# Recognizing a mixed polar and nonpolar surface on an antirestriction protein

A surface that mixes hydrocarbon with charge poses a double problem: a binder must cover the nonpolar side chains without stranding polar groups away from water. The site on this target, an antirestriction protein from Methylomonas, was of that kind. Its helices carried leucine, valine and methionine among charged residues, with aromatic rings on neighbouring loops and strands.

Target sequence: MLENVDVPAVSSSLVADGNRLDFLPKYFGGIELMVTGEMLVYQTAETLCPDYKGGYWLFHELSNGGFYMAPDSDEPMRISVDGNWFDGVMSSDAAGIVITLFAVNRLIHTMHGRRNVDALIDRYHWLRAFAAEHADARLILAAID

Starting design, a 63-residue minibinder: MTKLEYYLKEIKEFIEWYKEQNANESSEEEIEEFVENVRTGTVYLLEPYLSEEEIEKINKLFR

Here is the predicted structure of the unmutated complex.
Amino acid sequence: MLENVDVPAVSSSLVADGNRLDFLPKYFGGIELMVTGEMLVYQTAETLCPDYKGGYWLFHELSNGGFYMAPDSDEPMRISVDGNWFDGVMSSDAAGIVITLFAVNRLIHTMHGRRNVDALIDRYHWLRAFAAEHADARLILAAID
Amino acid sequence: MTKLEYYLKEIKEFIEWYKEQNANESSEEEIEEFVENVRTGTVYLLEPYLSEEEIEKINKLFR
């Protein structure tokens, strides 16, 4: 207990419905990054989740400066990542972390040289740090390997 | 101006900028696909909080 005093655990906070429009520009950045980033999250969900059929998404802020988006569902989600030979079932919260990591990585690569992506690179790593301490870390890290 | 109205104004201005920047580099079909993806994403994200009238306003904004 004492040996961990200097490194507090990363916590997540659900963004209230009234603050949702502030979330996208805060974490993705300017209008092109925001629009493209949101589209990539939904496209990534369609690619990785065979049974994904849309719905409401929750927005989460992390105490270390990261963020993620996750489907608002109590149902487990199947995630399939052919490139990593991963096919597994996880909570919608864990699936959201996987989807957001892939989407943000794709956004960084798409926008590099076109827009300043330094903040997104930091937020990717902060989300990955949170993912390593998540209750479902084994599944999340296997999916994004 | 409400947060939603401001958000939609910013998106509309971005779409017009996108069309201008890509007029000579993208087909009309590619530009229409981009606009449809933006429209769908906007409606999809906000649908639980919008009236049917507000959804129709968004749909018309991008057409």

Every structure and binding outcome described here was computed, and none was measured. Each trial made one or more replacements in the baseline, the best design up to that point.

## 1. G41N

Predicted affinity was higher with G41N. The starting design, with glycine at this position in its second helix, could not be placed reliably on the target, whereas the variant settled with Asn41 against target Tyr42. Asparagine may have supplied a contact that glycine could not, or steadied the helix. This variant became the baseline.

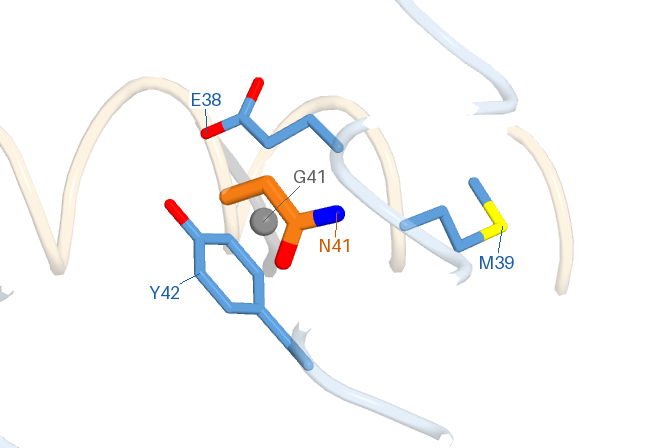
G41N with target Glu38, Met39 and Tyr42; close-ups show the old side chain in gray, the new one in orange and target residues in blue. These views use one predicted model apiece and draw its polar contacts as dashes; the description keeps to bonds found in a majority of the models.

## 2. P48R

P48R brought a large predicted gain. Binder Pro48 had rested on target Tyr56; arginine kept that contact, reached target Asp17 and formed a salt bridge with target Asp72. A long, positive side chain probably suited this acidic neighbourhood, and removing proline may also have eased the second helix. The replacement was carried forward.

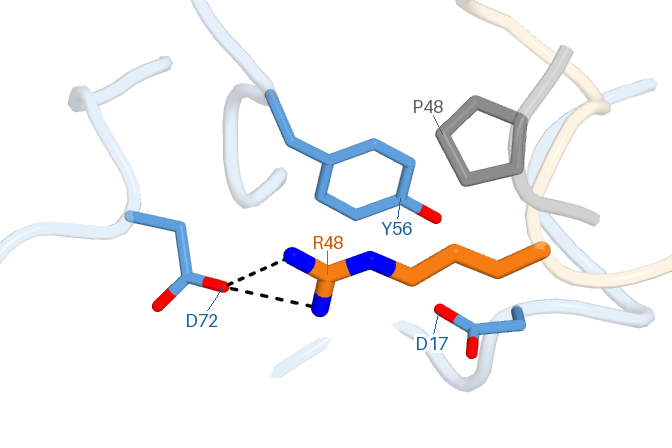
P48R with target Asp17, Tyr56 and Asp72.

## 3. L45I

The L45I variant was a poorer predicted binder. Leu45, in the binder's second helix, had nestled against target Arg20, Leu24 and Phe59. Isoleucine preserved the backbone hydrogen bond to Arg20 but no longer packed against that residue, and new contacts elsewhere did not compensate. Since the side chains are isomers, the position of the branch probably mattered.

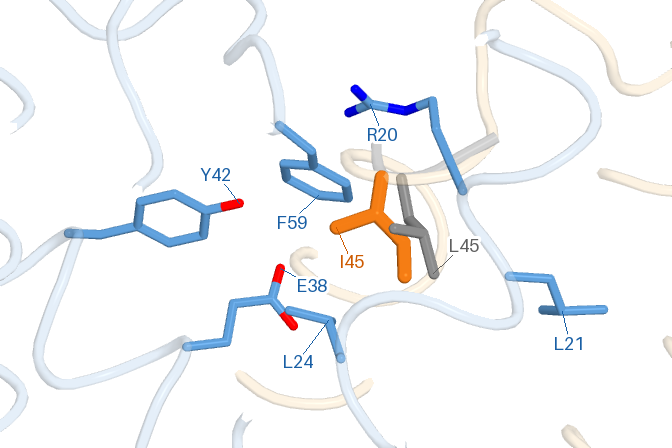
L45I among target Arg20, Leu21, Leu24 and Phe59.

## 4. K3N+L45W+R48V

Together, K3N+L45W+R48V caused a large predicted loss, leaving no credible binding arrangement. In the baseline, binder Lys3 and Arg48 had formed salt bridges with target Asp22 and Asp72, respectively. Removing those charges and forcing an indole into the space of binder Leu45 could each have contributed, but the trial did not separate them.

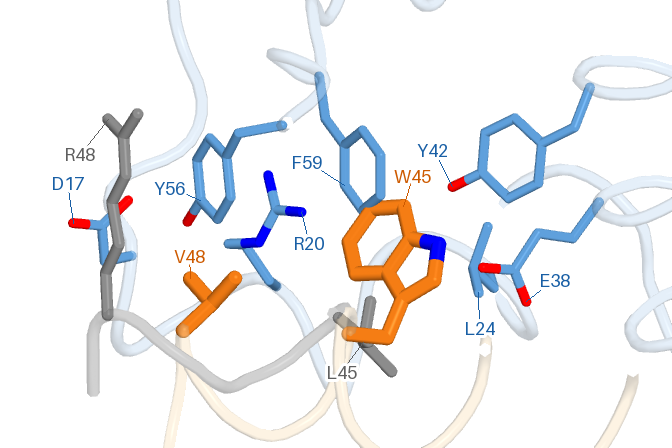
L45W+R48V laid onto the earlier design's pose, with target Asp17, Arg20, Leu24, Tyr56 and Phe59.

## 5. W17H

W17H left predicted affinity about the same. Trp17, in the binder's first helix, had touched target Glu32, while histidine found no lasting partner. That contact apparently contributed little, and the baseline kept tryptophan.

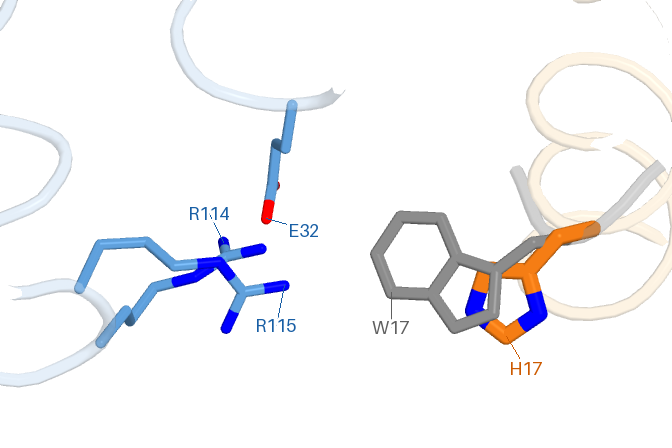
W17H with target Glu32, Arg114 and Arg115.

## 6. L45E

With L45E, predicted affinity was far lower. Binder Leu45 had lain against target Arg20, Leu24 and Phe59, but the glutamate variant had no well-defined placement. Although arginine offered an opposite charge, stripping water from a carboxylate beside leucine and phenylalanine was probably too costly.

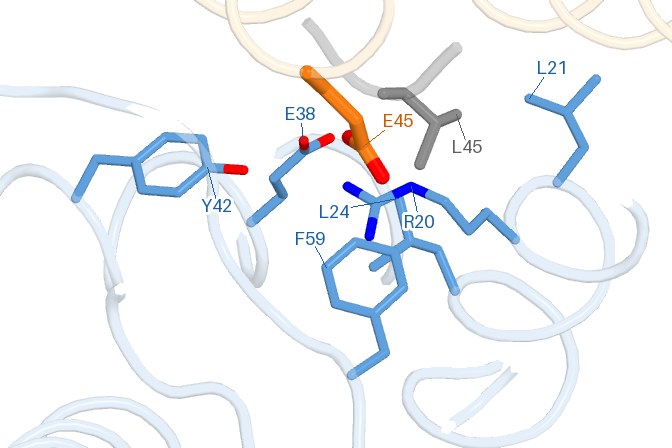
L45E among target Arg20, Leu24, Glu38 and Phe59.

## 7. V43K

V43K was expected to reduce affinity. Neither valine nor lysine at this position in the binder's second helix engaged the target consistently. Elsewhere, binder Leu45 lost its packing against target Arg20, while binder Val38 met target Met39. Direct contacts did not explain the result, which may have reflected a change in how the helix sat.

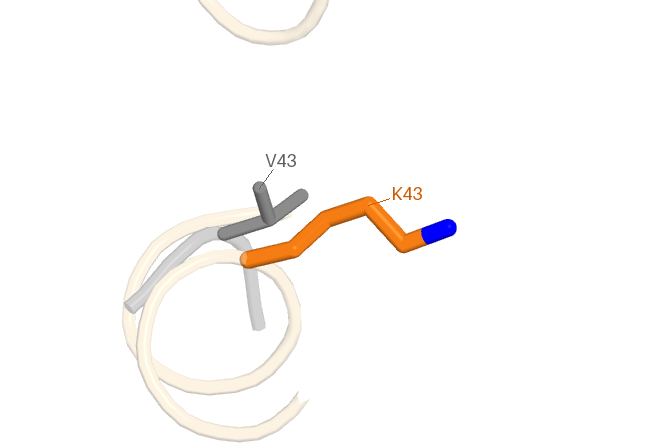
V43K, with no target residue close enough to be drawn.

## 8. F34W

F34W made a much poorer predicted binder. Phe34, in the binder's second helix, had leaned on target Met39, and tryptophan did the same. The contacts therefore left the loss unexplained, although the larger ring may have been hard to accommodate.

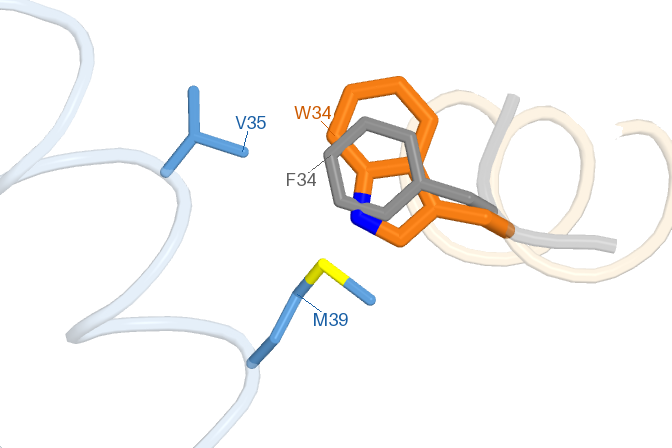
F34W beside target Val35 and Met39.

## 9. F14Y

F14Y was expected to enhance affinity. Like phenylalanine, tyrosine at this first-helix position lay against target Ile31, Glu32 and Val35, and binder Leu4 now also touched target Leu21. The hydroxyl may have suited the partly polar surroundings, though no new hydrogen bond appeared. Tyr14 joined Asn41 and Arg48 in the baseline.

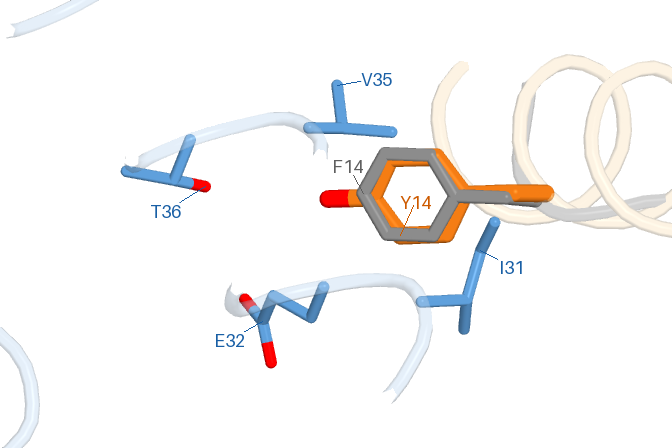
F14Y with target Ile31, Glu32, Val35 and Thr36.

## 10. R48V

On its own, R48V produced a large predicted loss. Valine still touched target Asp17 and Tyr56, but the salt bridge to target Asp72 disappeared, and binder Glu47 drew away from Tyr56. The missing charge was a likely cause in this arrangement, possibly compounded by valine's short reach and modest tendency to form helices.

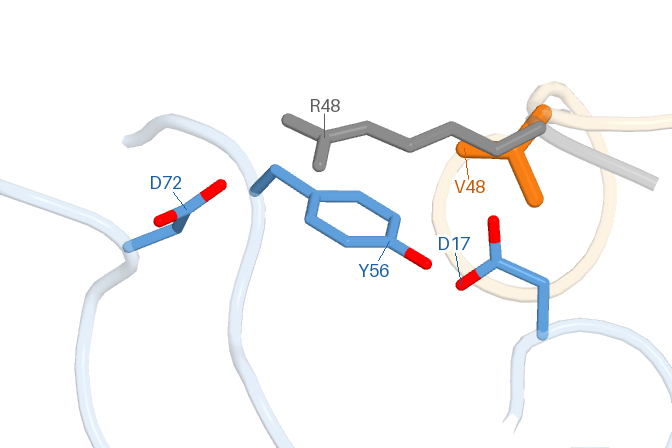
R48V with target Asp17, Tyr56 and Asp72.

## 11. Y7R

Predicted affinity was much lower after Y7R. Tyr7, in the binder's first helix, had covered target Leu21 and Met34. Arginine retained both, reached target Pro25 and hydrogen-bonded to the backbone of Leu21. However, binder Leu4 parted from Leu21, and binder Arg48 from target Asp17. The new bond apparently could not repay the exchange of an aromatic ring for a charge on a nonpolar patch.

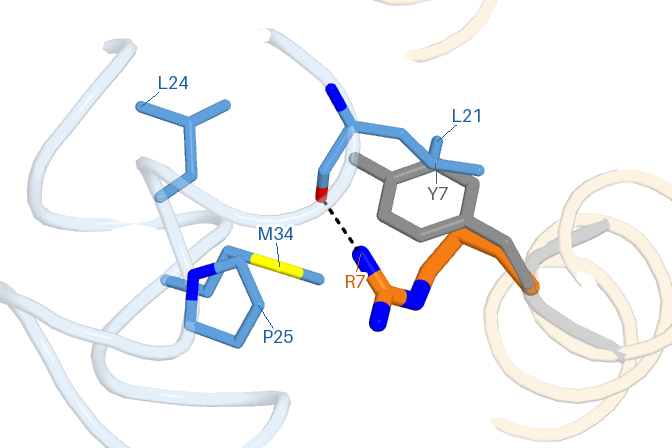
Y7R with target Leu21, Leu24, Pro25 and Met34.

## 12. N41Y

A large predicted loss followed N41Y. Binder Asn41 had fitted against target Glu38 and Tyr42, whereas the tyrosine variant could not be positioned with confidence. The ring was plausibly too bulky for a space that accepted a small amide.

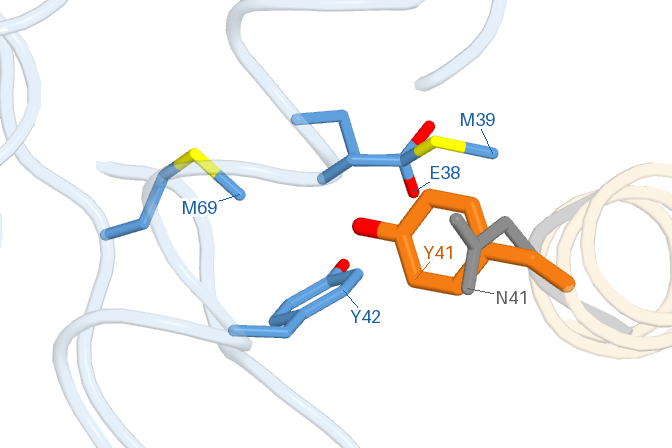
N41Y laid onto the earlier design's pose, with target Glu38, Met39, Tyr42 and Met69.

## 13. L46Y

L46Y was expected to reduce affinity sharply. Leu46, in the binder's second helix, had touched target Leu21; tyrosine added target Arg20, which binder Tyr49 also reached. Meanwhile binder Leu45, Glu47 and Arg48 lost their packing against target Arg20, Tyr56 and Asp17, respectively. The larger residue seemed to gain its contact by unseating its neighbours.

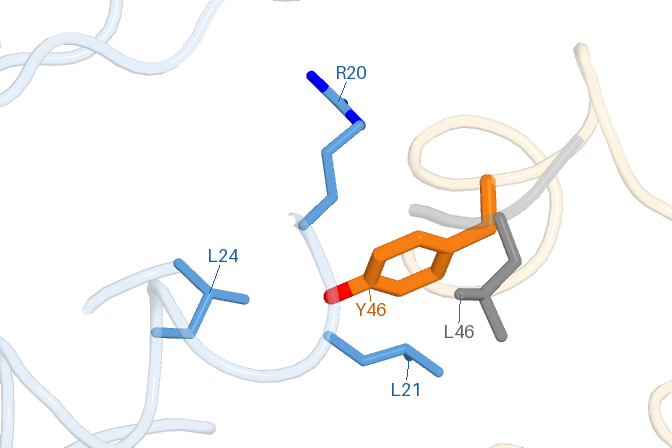
L46Y beside target Arg20, Leu21 and Leu24.

## 14. Y14L

The Y14L variant was a far poorer predicted binder. Binder Tyr14 had spanned target Ile31, Glu32 and Val35, and with leucine no dependable complex emerged. Because both phenylalanine and tyrosine had supported a modelled interface, this position probably needed the breadth of an aromatic ring.

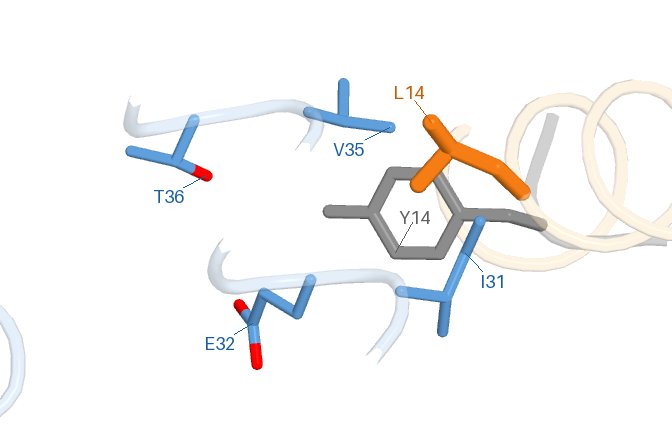
Y14L laid onto the earlier design's pose, with target Ile31, Glu32, Val35 and Thr36.

## 15. Y14L+N41L+R48P

With Y14L+N41L+R48P, predicted affinity was far lower, and the binder's placement became uncertain. The replacements removed the ring on target Val35, the amide beside target Tyr42 and the salt bridge to target Asp72. Y14L alone had been enough to unsettle the complex, so little could be concluded about leucine at binder position 41.

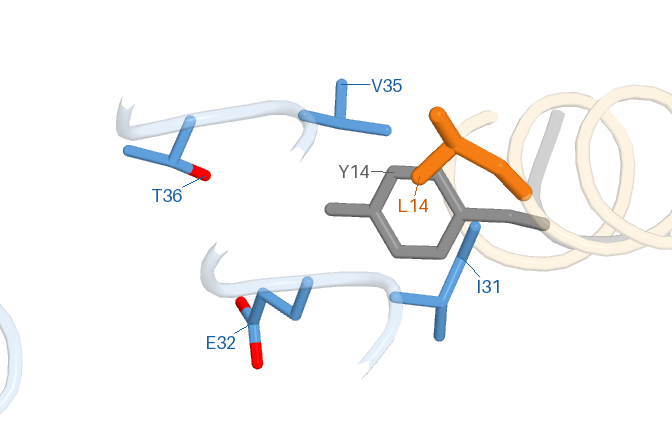
Y14L in the combined variant, laid onto the earlier design's pose, with target Ile31, Glu32, Val35 and Thr36.

## 16. E47D

E47D made essentially no difference to predicted affinity. Glu47, in the binder's second helix, had rested against target Tyr56, which the shorter aspartate only grazed. Binder Arg48 also slipped off target Asp17. Neither contact seemed decisive, and the baseline retained glutamate.

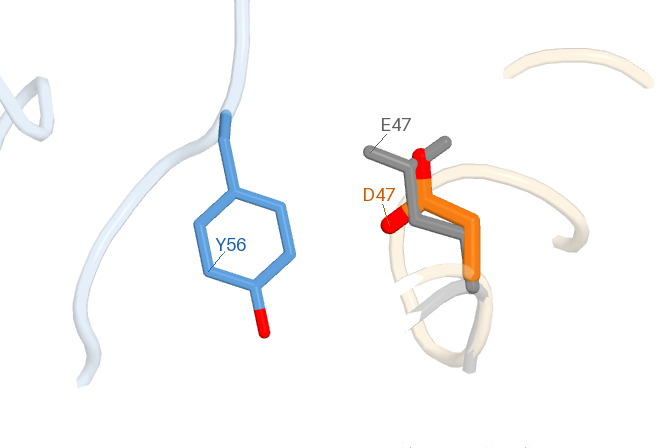
E47D beside target Tyr56.

## 17. K3W+Y6E+R48M

K3W+Y6E+R48M yielded a predicted gain, and the binder shifted on the target. In its first helix, Lys3 had touched target Leu21 and paired with target Asp22; Trp3 gave up that salt bridge and spread across target Leu21, Ile31 and Met34. Binder Tyr6 had lacked a consistent partner, and Glu6 merely brushed target Ile31. At binder position 48, methionine kept target Asp17 and added Gly18, relinquishing arginine's contact with Tyr56 and its salt bridge to Asp72.

Other residues changed partners. Binder Tyr7 left target Leu21, met target Val35 and hydrogen-bonded to target Glu38. Binder Leu4 also left Leu21, and binder Glu10 took over from Tyr14 at target Ile31. Broader nonpolar coverage may have outweighed the lost ion pairs, but no replacement could be credited alone. All three entered the baseline.

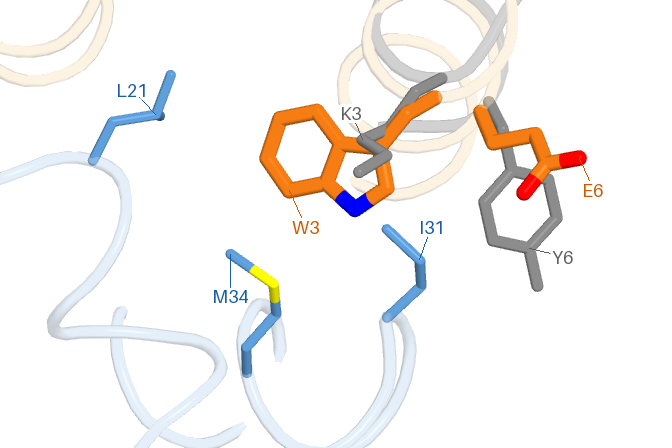
K3W+Y6E, with the old binder laid onto the new pose, beside target Leu21, Ile31 and Met34.

## 18. N41D

N41D was expected to reduce affinity greatly. In the shifted baseline, binder Asn41 lay against target Tyr42 and hydrogen-bonded to the backbone of target Gly55; with aspartate, no convincing complex remained. The side chains are nearly equal in size, so the likely cause was the loss of a hydrogen-bond donor or the arrival of negative charge near target Glu38.

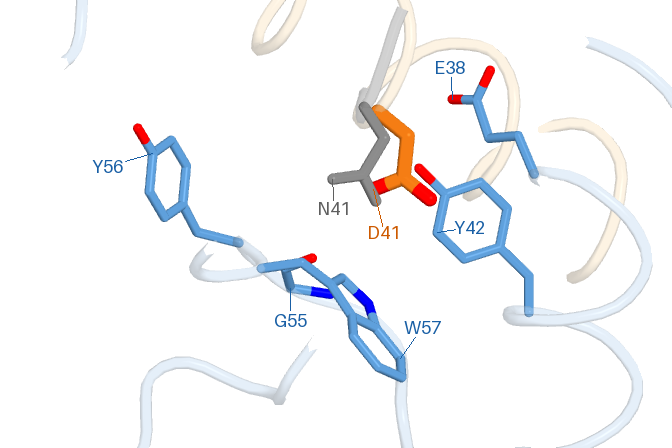
N41D laid onto the earlier design's pose, with target Glu38, Tyr42, Gly55, Tyr56 and Trp57.

## The resulting design

The best design was that of trial 17, a far better predicted binder than the start, with a confidently modelled interface. It differed from the starting design by K3W+Y6E+F14Y+G41N+P48M.

Final sequence: MTWLEEYLKEIKEYIEWYKEQNANESSEEEIEEFVENVRTNTVYLLEMYLSEEEIEKINKLFR

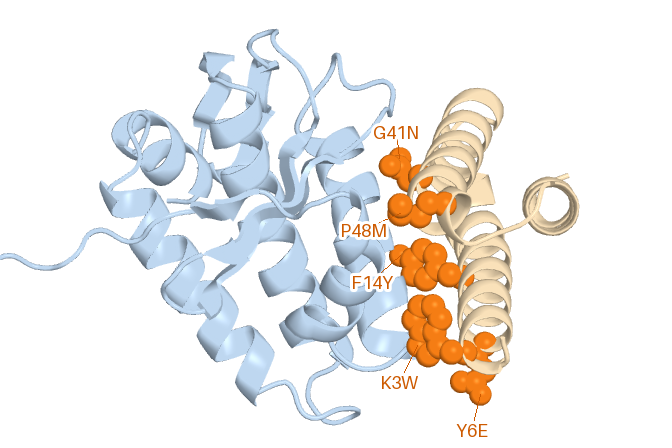
The whole final complex, with the target in pale blue, the binder in pale orange and side chains that differ from the start as orange spheres.

## What the target asked of a binder

Along the binder's first helix, the predictions favored aromatic rings laid over the target's aliphatic side chains. Trp3, tried only in combination, and Tyr7 together covered target Leu21, Ile31, Met34 and Val35. At binder position 14, tyrosine was preferred to phenylalanine and strongly to leucine; it finally lay against target Thr36, Met39 and Gln43, hydrogen-bonding to the last.

Along the second helix, they favored close matching of size and polarity: phenylalanine at 34 against target Met39, a small neutral amide at 41 beside target Tyr42 and Gly55, and leucines at 45 and 46 on the patch around target Leu21. Binder position 48 did best with a long, flexible side chain, either arginine reaching target Asp72 or methionine in the company of K3W+Y6E. Binder positions 17 and 47 tolerated the replacements tried.

The predictions argued against charge at binder positions 7, 41 and 45, extra bulk at 34, 41 and 46, isoleucine at 45, lysine at 43, and valine or proline at 48. An added contact or hydrogen bond was not enough to raise predicted affinity; what appeared to count was a side chain whose shape and polarity suited its whole surroundings.